Mutating a nanobody against acetoacetate decarboxylase

The surface this nanobody covers on acetoacetate decarboxylase from Pseudomonadota is mostly strands and loops, mixing charged side chains with a proline-rich stretch. All structures and binding effects described here are computed, and none is measured.

Target sequence: MMVDKRLEPEELPYPLPPWRHRFRTLSVYCEVDEAALARRVPAPLSLCSNIVQVTVMHFESTVPDRPYFDSAVIARVRYGERTGGNWVHAFTSTDQVLSGTRELWGYNMKLAQIGLHVDQDRIWGHTARLGQTLIEIDMATGGPAVPVPDMFPRLFVKALPETERPEAVDRQVVMMVADTEVTQTLWGEGLLRLASGGADPLGELQPGRVLGASYVAGNQVLNWGRIVTEAVQ

Starting nanobody: EVQLLESGGGLVQPGGSLRLSCAASGRSISKYNMAWFRQAPGKERELVSEIFSNGYIEYADSVKGRFTISRDNSKNTLYLQMNSLKPEDTAVYYCNAALNKPYSPVNYWGQGTLVTVSS

Here is the predicted structure of the unmutated complex.
């Protein structure tokens, strides 16, 4: 008897793609210590620059049908001829998104307490894990658009562990391009603080010059990804 | 469809300069992220510089301070000014235009132009 390889929704703690959101995202773009950033980039990816996007995101979604938050430090990375963004530090507010993003696309997600707040001309976000504040970002709205690096497509390294030994079953580079319709963009002056706590050494990045800050809202679809790894036997 | 045609390669002595051009046709490059890549014999193709559609610019560490990328959207042309050339800059240089779309990412390549820096 052949085992059916199809997965039914009730077999998983998360829905299969596509995931569909209304989103809002606060980002601050800044320089960081290049050596510290490079150490966070998972092999076989390599670092493109010392600029990061530090971001706190809120999703009102129909798939998954529960709202959630993400936050990240996103670096410009390369795999061969491909460039994109890797979430070198990645956090989410729900167990469903934690398991789904890790297993579907290879996000290096951790569970955290995350908030995003809007009060007239001020927008701010925060991330805390195990009682330690790790990310604080703040924007005062107003100002022109500032050139910032494009952090798409996403490039992840999916490396799920073997059951019986300390090896990965697969080590695969996964490319994902989100289908995004932007409905609002605000630019402004940004402030940020990165701090370390426990197993989360974000303070080592030593953020420096801020390039700018943005608040973006819209609709997004997260689709199945593509494996772009060259085979290694 | 975008067609890319590189020019300006050639033989140059160490310390010299060259200016590469990439003429685009078919569509405006204004929405594209444009890049120069290079490939030396026996090596993988590597990014040299990228200029994003919003004007943000990145350089590989090995060329920073020596190379300058620019684009002229009115002429639909990408440029690379290469100064203080070194033997390790010897490679075929490729123009690239990229636009990420859901399900149908767009990525165009030119045929390349050879730059030789005599040792």
């Amino acid at each position: 008897m052949m085992v059916d390889k199809r997965l039914e929704p009730e077999e998983l703690p998360y829905p299969l793609p596509p995931w569909r959101h209304r989103f809002r995202t606060l980002s601050v773009y800044c320089e960081v210590d290049e050596a510290a950033l490079a150490r966070r980039v998972p092999a076989p990816l390599s670092l493109c620059s010392n600029i990061v996007q530090v971001t706190v995101m809120h999703f009102e979604s129909t798939v998954p049908d529960r709202p959630y938050f993400d936050s990240a430090v996103i670096a410009r990375v390369r795999y061969g001829e491909r460039t994109g963004g890797n979430w070198v530090h990645a956090f989410t507010s729900t167990d469903q998104v934690l398991s789904g993003t890790r297993e579907l696309w290879g996000y290096n997600m951790k569970l955290a307490q995350i908030g995003l707040h809007v009060d007239q001309d001020r927008i701010w976000g925060h991330t805390a894990r195990l009682g330690q504040t790790l990310i604080e970002i703040d924007m005062a709205t107003g100002g022109p658009a500032v050139p910032v690096p494009d952090m798409f497509p996403r490039l992840f390294v999916k490396a799920l562990p073997e059951t019986e030994r300390p090896e990965a079953v697969d080590r695969q580079v996964v490319m994902m391009v989100a289908d995004t319709e932007v409905t609002q963009t605000l630019w402004g002056e940004g402030l940020l603080r990165l701090a370390s706590g426990g197993a989360d050494p974000l303070g080592e990045l030593q953020p420096g010059r801020v390039l700018g800050a943005s608040y973006v809202a819209g609709n997004q679809v997260l689709n199945w990804g593509r494996i772009v790894t060259e085979a290694v036997q | 469809e975008v067609q890319l045609l590189e020019s300006g390669g050639g033989l140059v002595q160490p310390g010299g300069s060259l200016r590469l051009s990439c003429a685009a046709s078919g569509r405006s490059i204004s929405k594209y992220n444009m890049a120069w890549f290079r490939q030396a014999p026996g090596k993988e193709r590597e990014l040299v510089s990228e200029i994003f559609s919003n004007g943000y610019i990145e350089y590989a560490d090995s060329v920073k301070g020596r190379f300058t990328i620019s684009r002229d959207n009115s002429k639909n042309t990408l440029y690379l000014q290469m100064n203080s050339l070194k033997p390790e800059d010897t490679a075929v240089y490729y123009c690239n235009a990229a636009l990420n779309k859901p399900y149908s990412p767009v990525n165009y390549w030119g045929q390349g132009t050879l730059v030789t820096v005599s040792s």

Numbering is sequential along each chain, not by an antibody scheme. The binder's CDR2 lies against the target's Arg76 and its Pro147–Asp150 loop, CDR3 reaches the target's Phe152 and Asp179, and framework residues surround the target's Glu81. Each design is made from and compared with the template, the best sequence so far.

Design 1. G55N/K101D changes the binder's Gly55 in CDR2 and Lys101 in CDR3, which graze the target's Pro147 and Val177, respectively. The design is predicted to bind worse. It has no reliable pose, and such light contacts do little to explain why. The template stays.

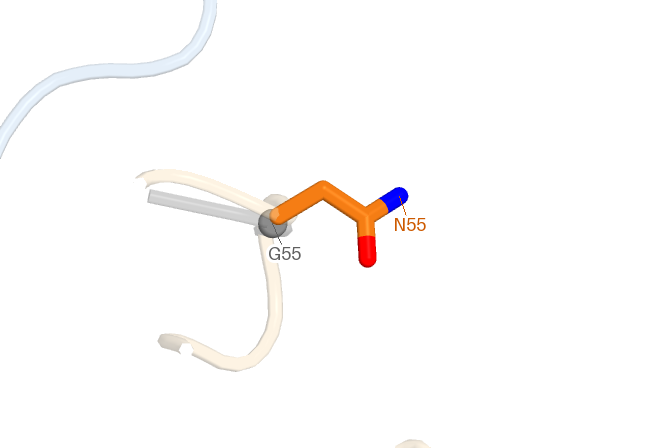
G55N, with no target residue near enough to draw; close-ups show old side chains in gray, new ones in orange and target residues in blue. These views use one predicted model apiece and draw its polar contacts as dashes; the discussion ignores those that don't recur across predictions.

Design 2. F52L/Y56L replaces two CDR2 aromatics: Phe52 rests on the target's Arg76, Pro149 and Asp150, and Tyr56 on its Pro147, Val148 and Pro149. Predicted affinity decreases, and the pair is dropped. The model cannot place the binder with confidence, perhaps because two leucines cover less of the proline-rich loop.

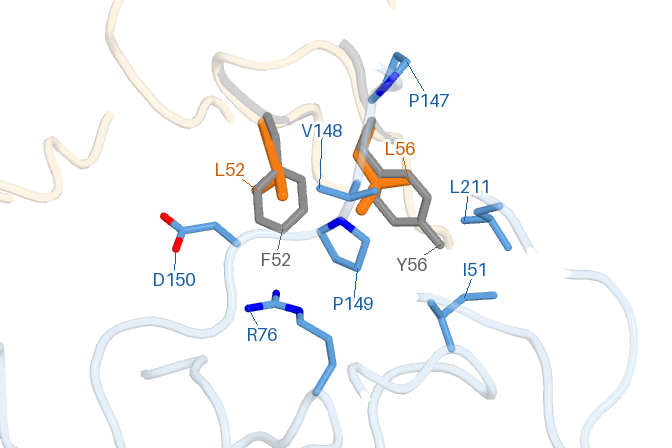
F52L/Y56L laid onto the template's pose, with the target's Arg76 and Pro147–Asp150.

Design 3. Y59W/K101M alters the binder's Tyr59, which brushes the target's Cys48 from CDR2, and Lys101, at the edge of the target's Val177. The combination is predicted to be harmful and is not kept. The pose becomes uncertain, for reasons these marginal contacts do not reveal.

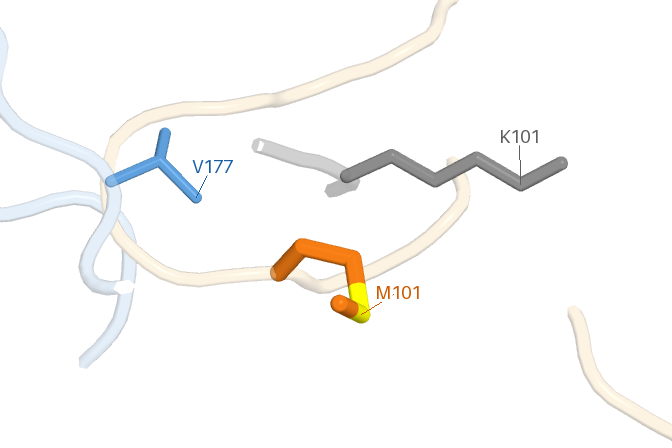
K101M laid onto the template's pose, beside the target's Val177.

Design 4. F52M/S104G changes Phe52, over the target's Arg76, Pro149 and Asp150, and CDR3's Ser104, which has no lasting contact. Predicted affinity increases, making this the template. Met52 keeps the same partners, and Gly104 skims the target's Met175 and Val177. The binder's Asn100 and Pro105 now pack against the target's Phe152 and Pro153, although the binder's Glu58 trades some contacts and Arg45 loses packing. A flexible methionine may fit better, or glycine may let CDR3 settle; the two cannot be separated.

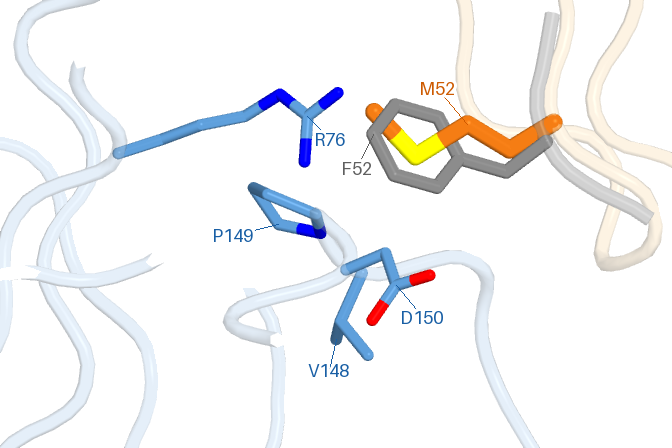
F52M with the target's Arg76, Val148, Pro149 and Asp150.

Design 5. A98K/N107D puts opposite charges at two CDR3 positions, neither in steady contact with the target. The pair is predicted to be beneficial and is carried forward. Lys98 just reaches the target's Glu81 and Thr83, Asp107 still has no partner, and the binder's Glu58 and Pro105 lose their recent packing. Attraction between the lysine and the acidic Glu81 is plausible, but the contacts explain little.

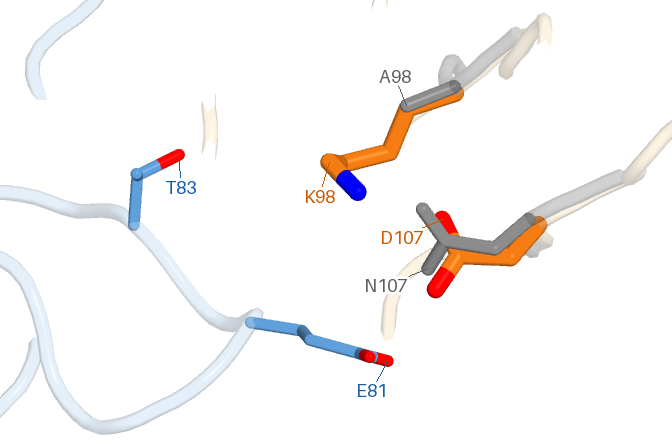
A98K/N107D with the target's Glu81 and Thr83.

Design 6. E58W replaces a CDR2 glutamate that forms a salt bridge with the target's Arg76. This design is predicted to bind better and becomes the template. Trp58 lies against the target's Cys48 and Ser49 and hydrogen-bonds to the Cys48 backbone. The binder's Leu47 also meets that cysteine, Tyr56 gains a hydrogen bond to the target's Ser49, and Arg45 regains its packing on the target's Glu81. The gain belongs to this single mutation, probably because indole offers both a broad face and a hydrogen-bond donor, while the binder's Glu50 still pairs with the arginine.

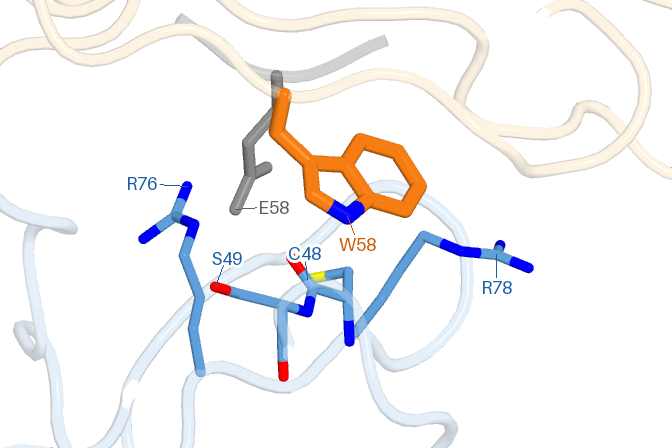
E58W with the target's Cys48, Ser49, Arg76 and Arg78.

Design 7. E50N/Y56V changes CDR2's Glu50, salt-bridged to the target's Arg76, and Tyr56, which now bonds to the target's Ser49 and covers its Ile51 and Pro147–Pro149. By the model, this design is far less likely to bind, so the template stands. No dependable pose emerges. Asparagine cannot balance the arginine's charge and valine lacks the tyrosine's reach; either could be responsible.

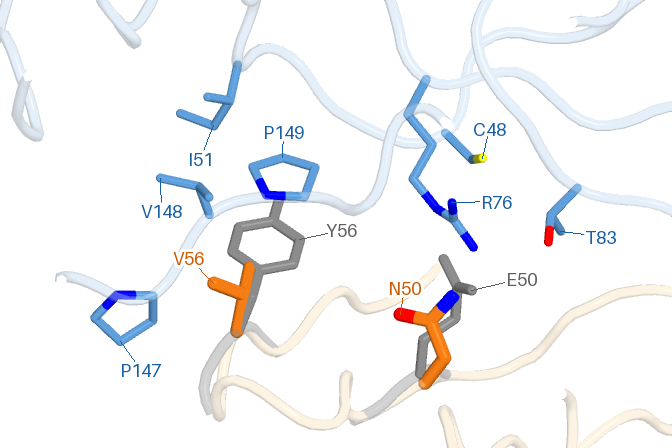
E50N/Y56V laid onto the template's pose, with the target's Ile51, Arg76 and Pro147–Pro149.

Design 8. Y56E/G104N makes the same tyrosine acidic and adds a side chain at Gly104, which lightly touches the target's Val177. Predicted affinity falls sharply, and both mutations are discarded. The binder's placement is uncertain. A carboxylate probably suits the nonpolar proline stretch poorly, and asparagine may also disturb CDR3.

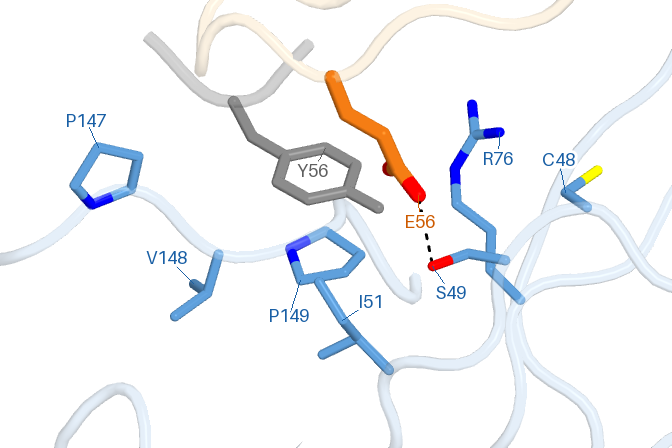
Y56E with the target's Ser49, Ile51 and Pro147–Pro149.

Design 9. N54L/G104S changes CDR2's Asn54, hydrogen-bonded to the backbone of the target's Val148, and Gly104, beside the target's Val177. The pair is predicted to be strongly deleterious and is set aside. There is no trustworthy pose to inspect, but leucine's side chain cannot make that hydrogen bond, and the serine may add to the cost.

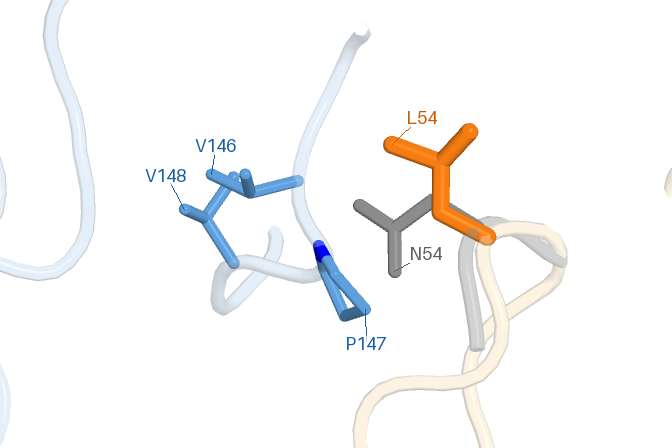
N54L laid onto the template's pose, with the target's Val146, Pro147 and Val148.

Design 10. M52F/G104S restores the starting residues at Met52, on the target's Arg76, Pro149 and Asp150, and at Gly104, near its Val177. The model predicts much worse binding, leaving the template unchanged. Phe52 has the same partners as methionine, but Ser104 loses touch with the target, and the binder's Asn100 gives up a hydrogen bond to the target's Asp150. This supports design 4 without showing which mutation matters.

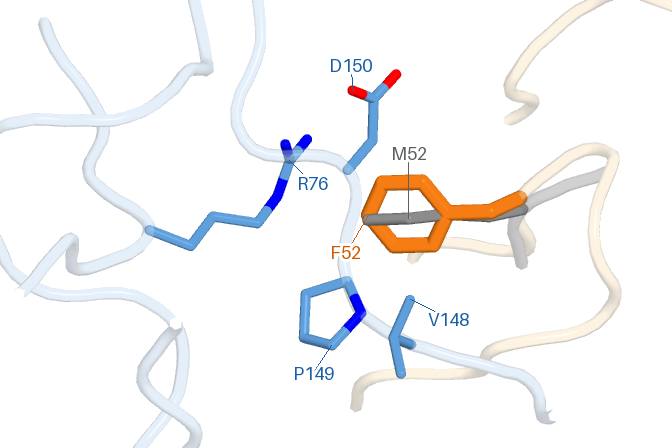
M52F with the target's Arg76 and Val148–Asp150.

Design 11. M52F/W58I swaps that methionine along with Trp58, which packs against the target's Cys48 and Ser49 and bonds to the cysteine's backbone. Together they are predicted to be very harmful, and neither is kept. Both new side chains retain the packing, but isoleucine cannot donate the hydrogen bond. The binder's Leu47 leaves the target's Cys48, and Tyr56 loses its bond to the target's Ser49, suggesting that tryptophan supports its neighbors. Phe52 may share the blame.

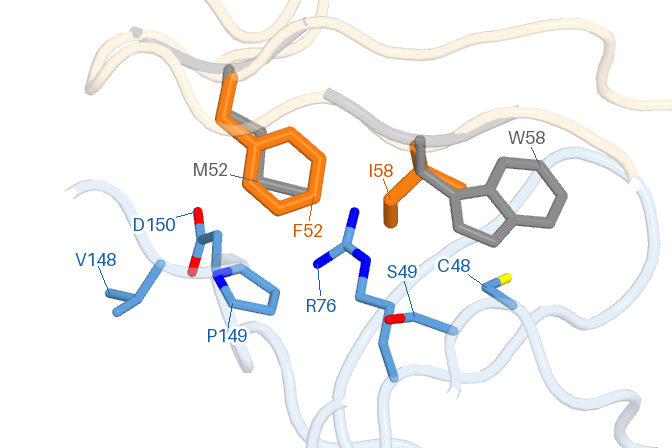
M52F/W58I with the target's Cys48, Ser49, Arg76 and Val148–Asp150.

Design 12. N33F/G55I enlarges CDR1's Asn33, hydrogen-bonded to the target's Asp150, and Gly55, at the fringe of the target's Pro147. Predicted affinity drops steeply, so the template remains. The model settles on no convincing pose. Phenylalanine would deprive the aspartate of a polar partner, and isoleucine might strain the CDR2 turn.

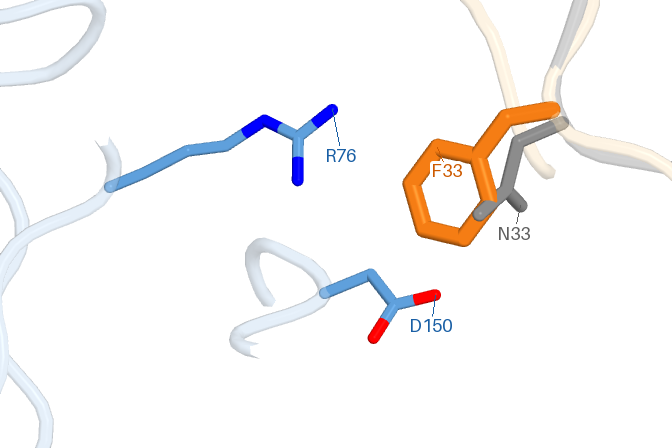
N33F laid onto the template's pose, with the target's Arg76 and Asp150.

Design 13. E50W/P102T replaces Glu50, paired with the target's Arg76, and CDR3's Pro102, which rests on the target's Asp179. This design is predicted to bind far worse and goes no further. Its pose is unreliable. As in design 7, the salt bridge is no longer possible, though tryptophan's bulk or a looser CDR3 could also matter.

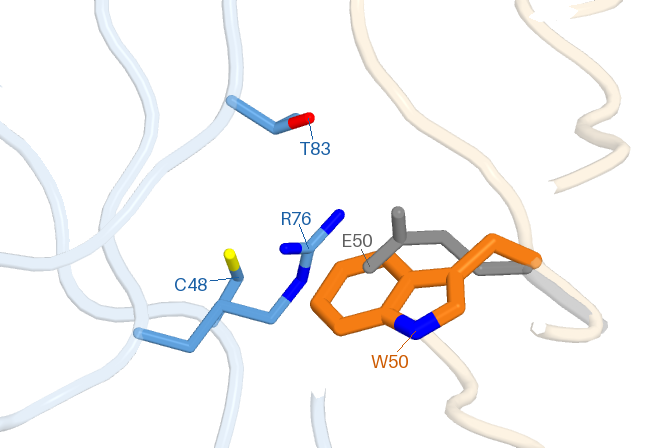
E50W laid onto the template's pose, with the target's Cys48, Arg76 and Thr83.

Design 14. W58I/K98L changes Trp58, on the target's Cys48 and Ser49, and Lys98, which in this template hydrogen-bonds to the backbone of the target's Glu81. The model makes binding much less likely, and the template holds. Ile58 shifts to the target's Arg76, and Leu98 makes no steady contact. The binder's Leu47 and Tyr56 lose contacts again, as in design 11, pointing to the missing tryptophan as at least part of the cause.

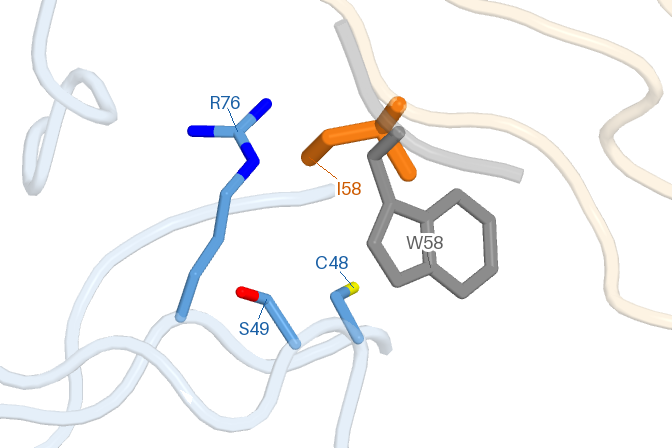
W58I with the target's Cys48, Ser49 and Arg76.

Design 15. Y56L/P105G alters Tyr56, spanning the target's Ser49, Ile51 and Pro147–Pro149, and CDR3's Pro105, now resting on the target's Met175. The mutations are predicted to be highly deleterious and are dropped. Leu56 keeps only the proline stretch, and Gly105 has no stable partner. The binder's Arg45 and Met52 also lose some packing. A new salt bridge from the binder's Lys64 to the target's Glu34 apparently cannot compensate.

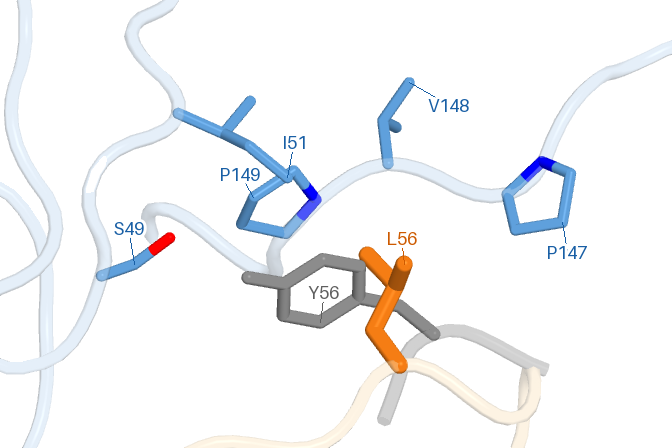
Y56L with the target's Ser49, Ile51 and Pro147–Pro149.

Design 16. M52Y/N54L changes Met52, against the target's Arg76, Pro149 and Asp150, and Asn54, bonded to the backbone of its Val148. Predicted affinity decreases greatly, and the template is retained. As with N54L in design 9, no clear pose forms. The missing hydrogen bond is a shared suspect, though tyrosine may also crowd the site.

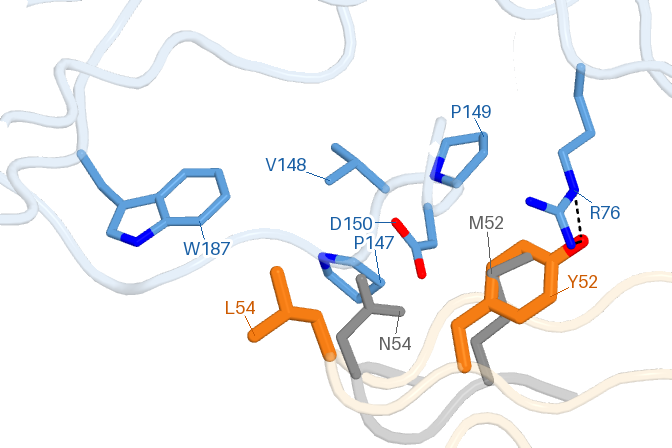
M52Y/N54L with the target's Arg76, Pro147–Asp150 and Trp187.

The best overall is design 6, carrying F52M/E58W/A98K/S104G/N107D. It is predicted to bind far better than the starting nanobody, with a confidently modelled interface.

Final nanobody: EVQLLESGGGLVQPGGSLRLSCAASGRSISKYNMAWFRQAPGKERELVSEIMSNGYIWYADSVKGRFTISRDNSKNTLYLQMNSLKPEDTAVYYCNAKLNKPYGPVDYWGQGTLVTVSS

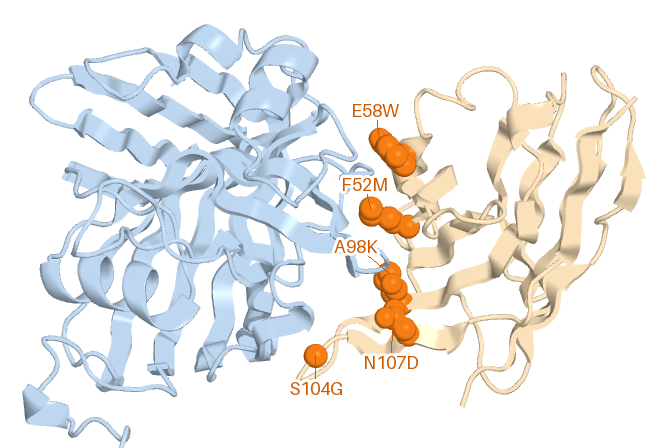
The final complex, with the target pale blue, the binder pale orange and side chains that differ from the start as orange spheres.

For this target, the predictions favor a binder whose CDR2 combines broad packing with well-placed polar groups. The clearest preference is tryptophan at binder position 58, against the target's Cys48 and Ser49. Evidence from paired mutations supports tyrosine at 56 over the proline stretch, an acid at 50 facing the target's Arg76, and hydrogen-bonding asparagines at 33 and 54 for the target's Asp150 and Val148 backbone. Methionine at 52 with glycine at 104, and lysine at 98 with aspartate at 107, are favored as pairs. The binder's Phe37, Arg45 and Trp109 enclose the target's Glu81 but are untested. The predictions argue against smaller side chains at 56 and 58, nonpolar replacements for the polar anchors, and, more tentatively, replacing Gly55, Gly104 or the CDR3 prolines.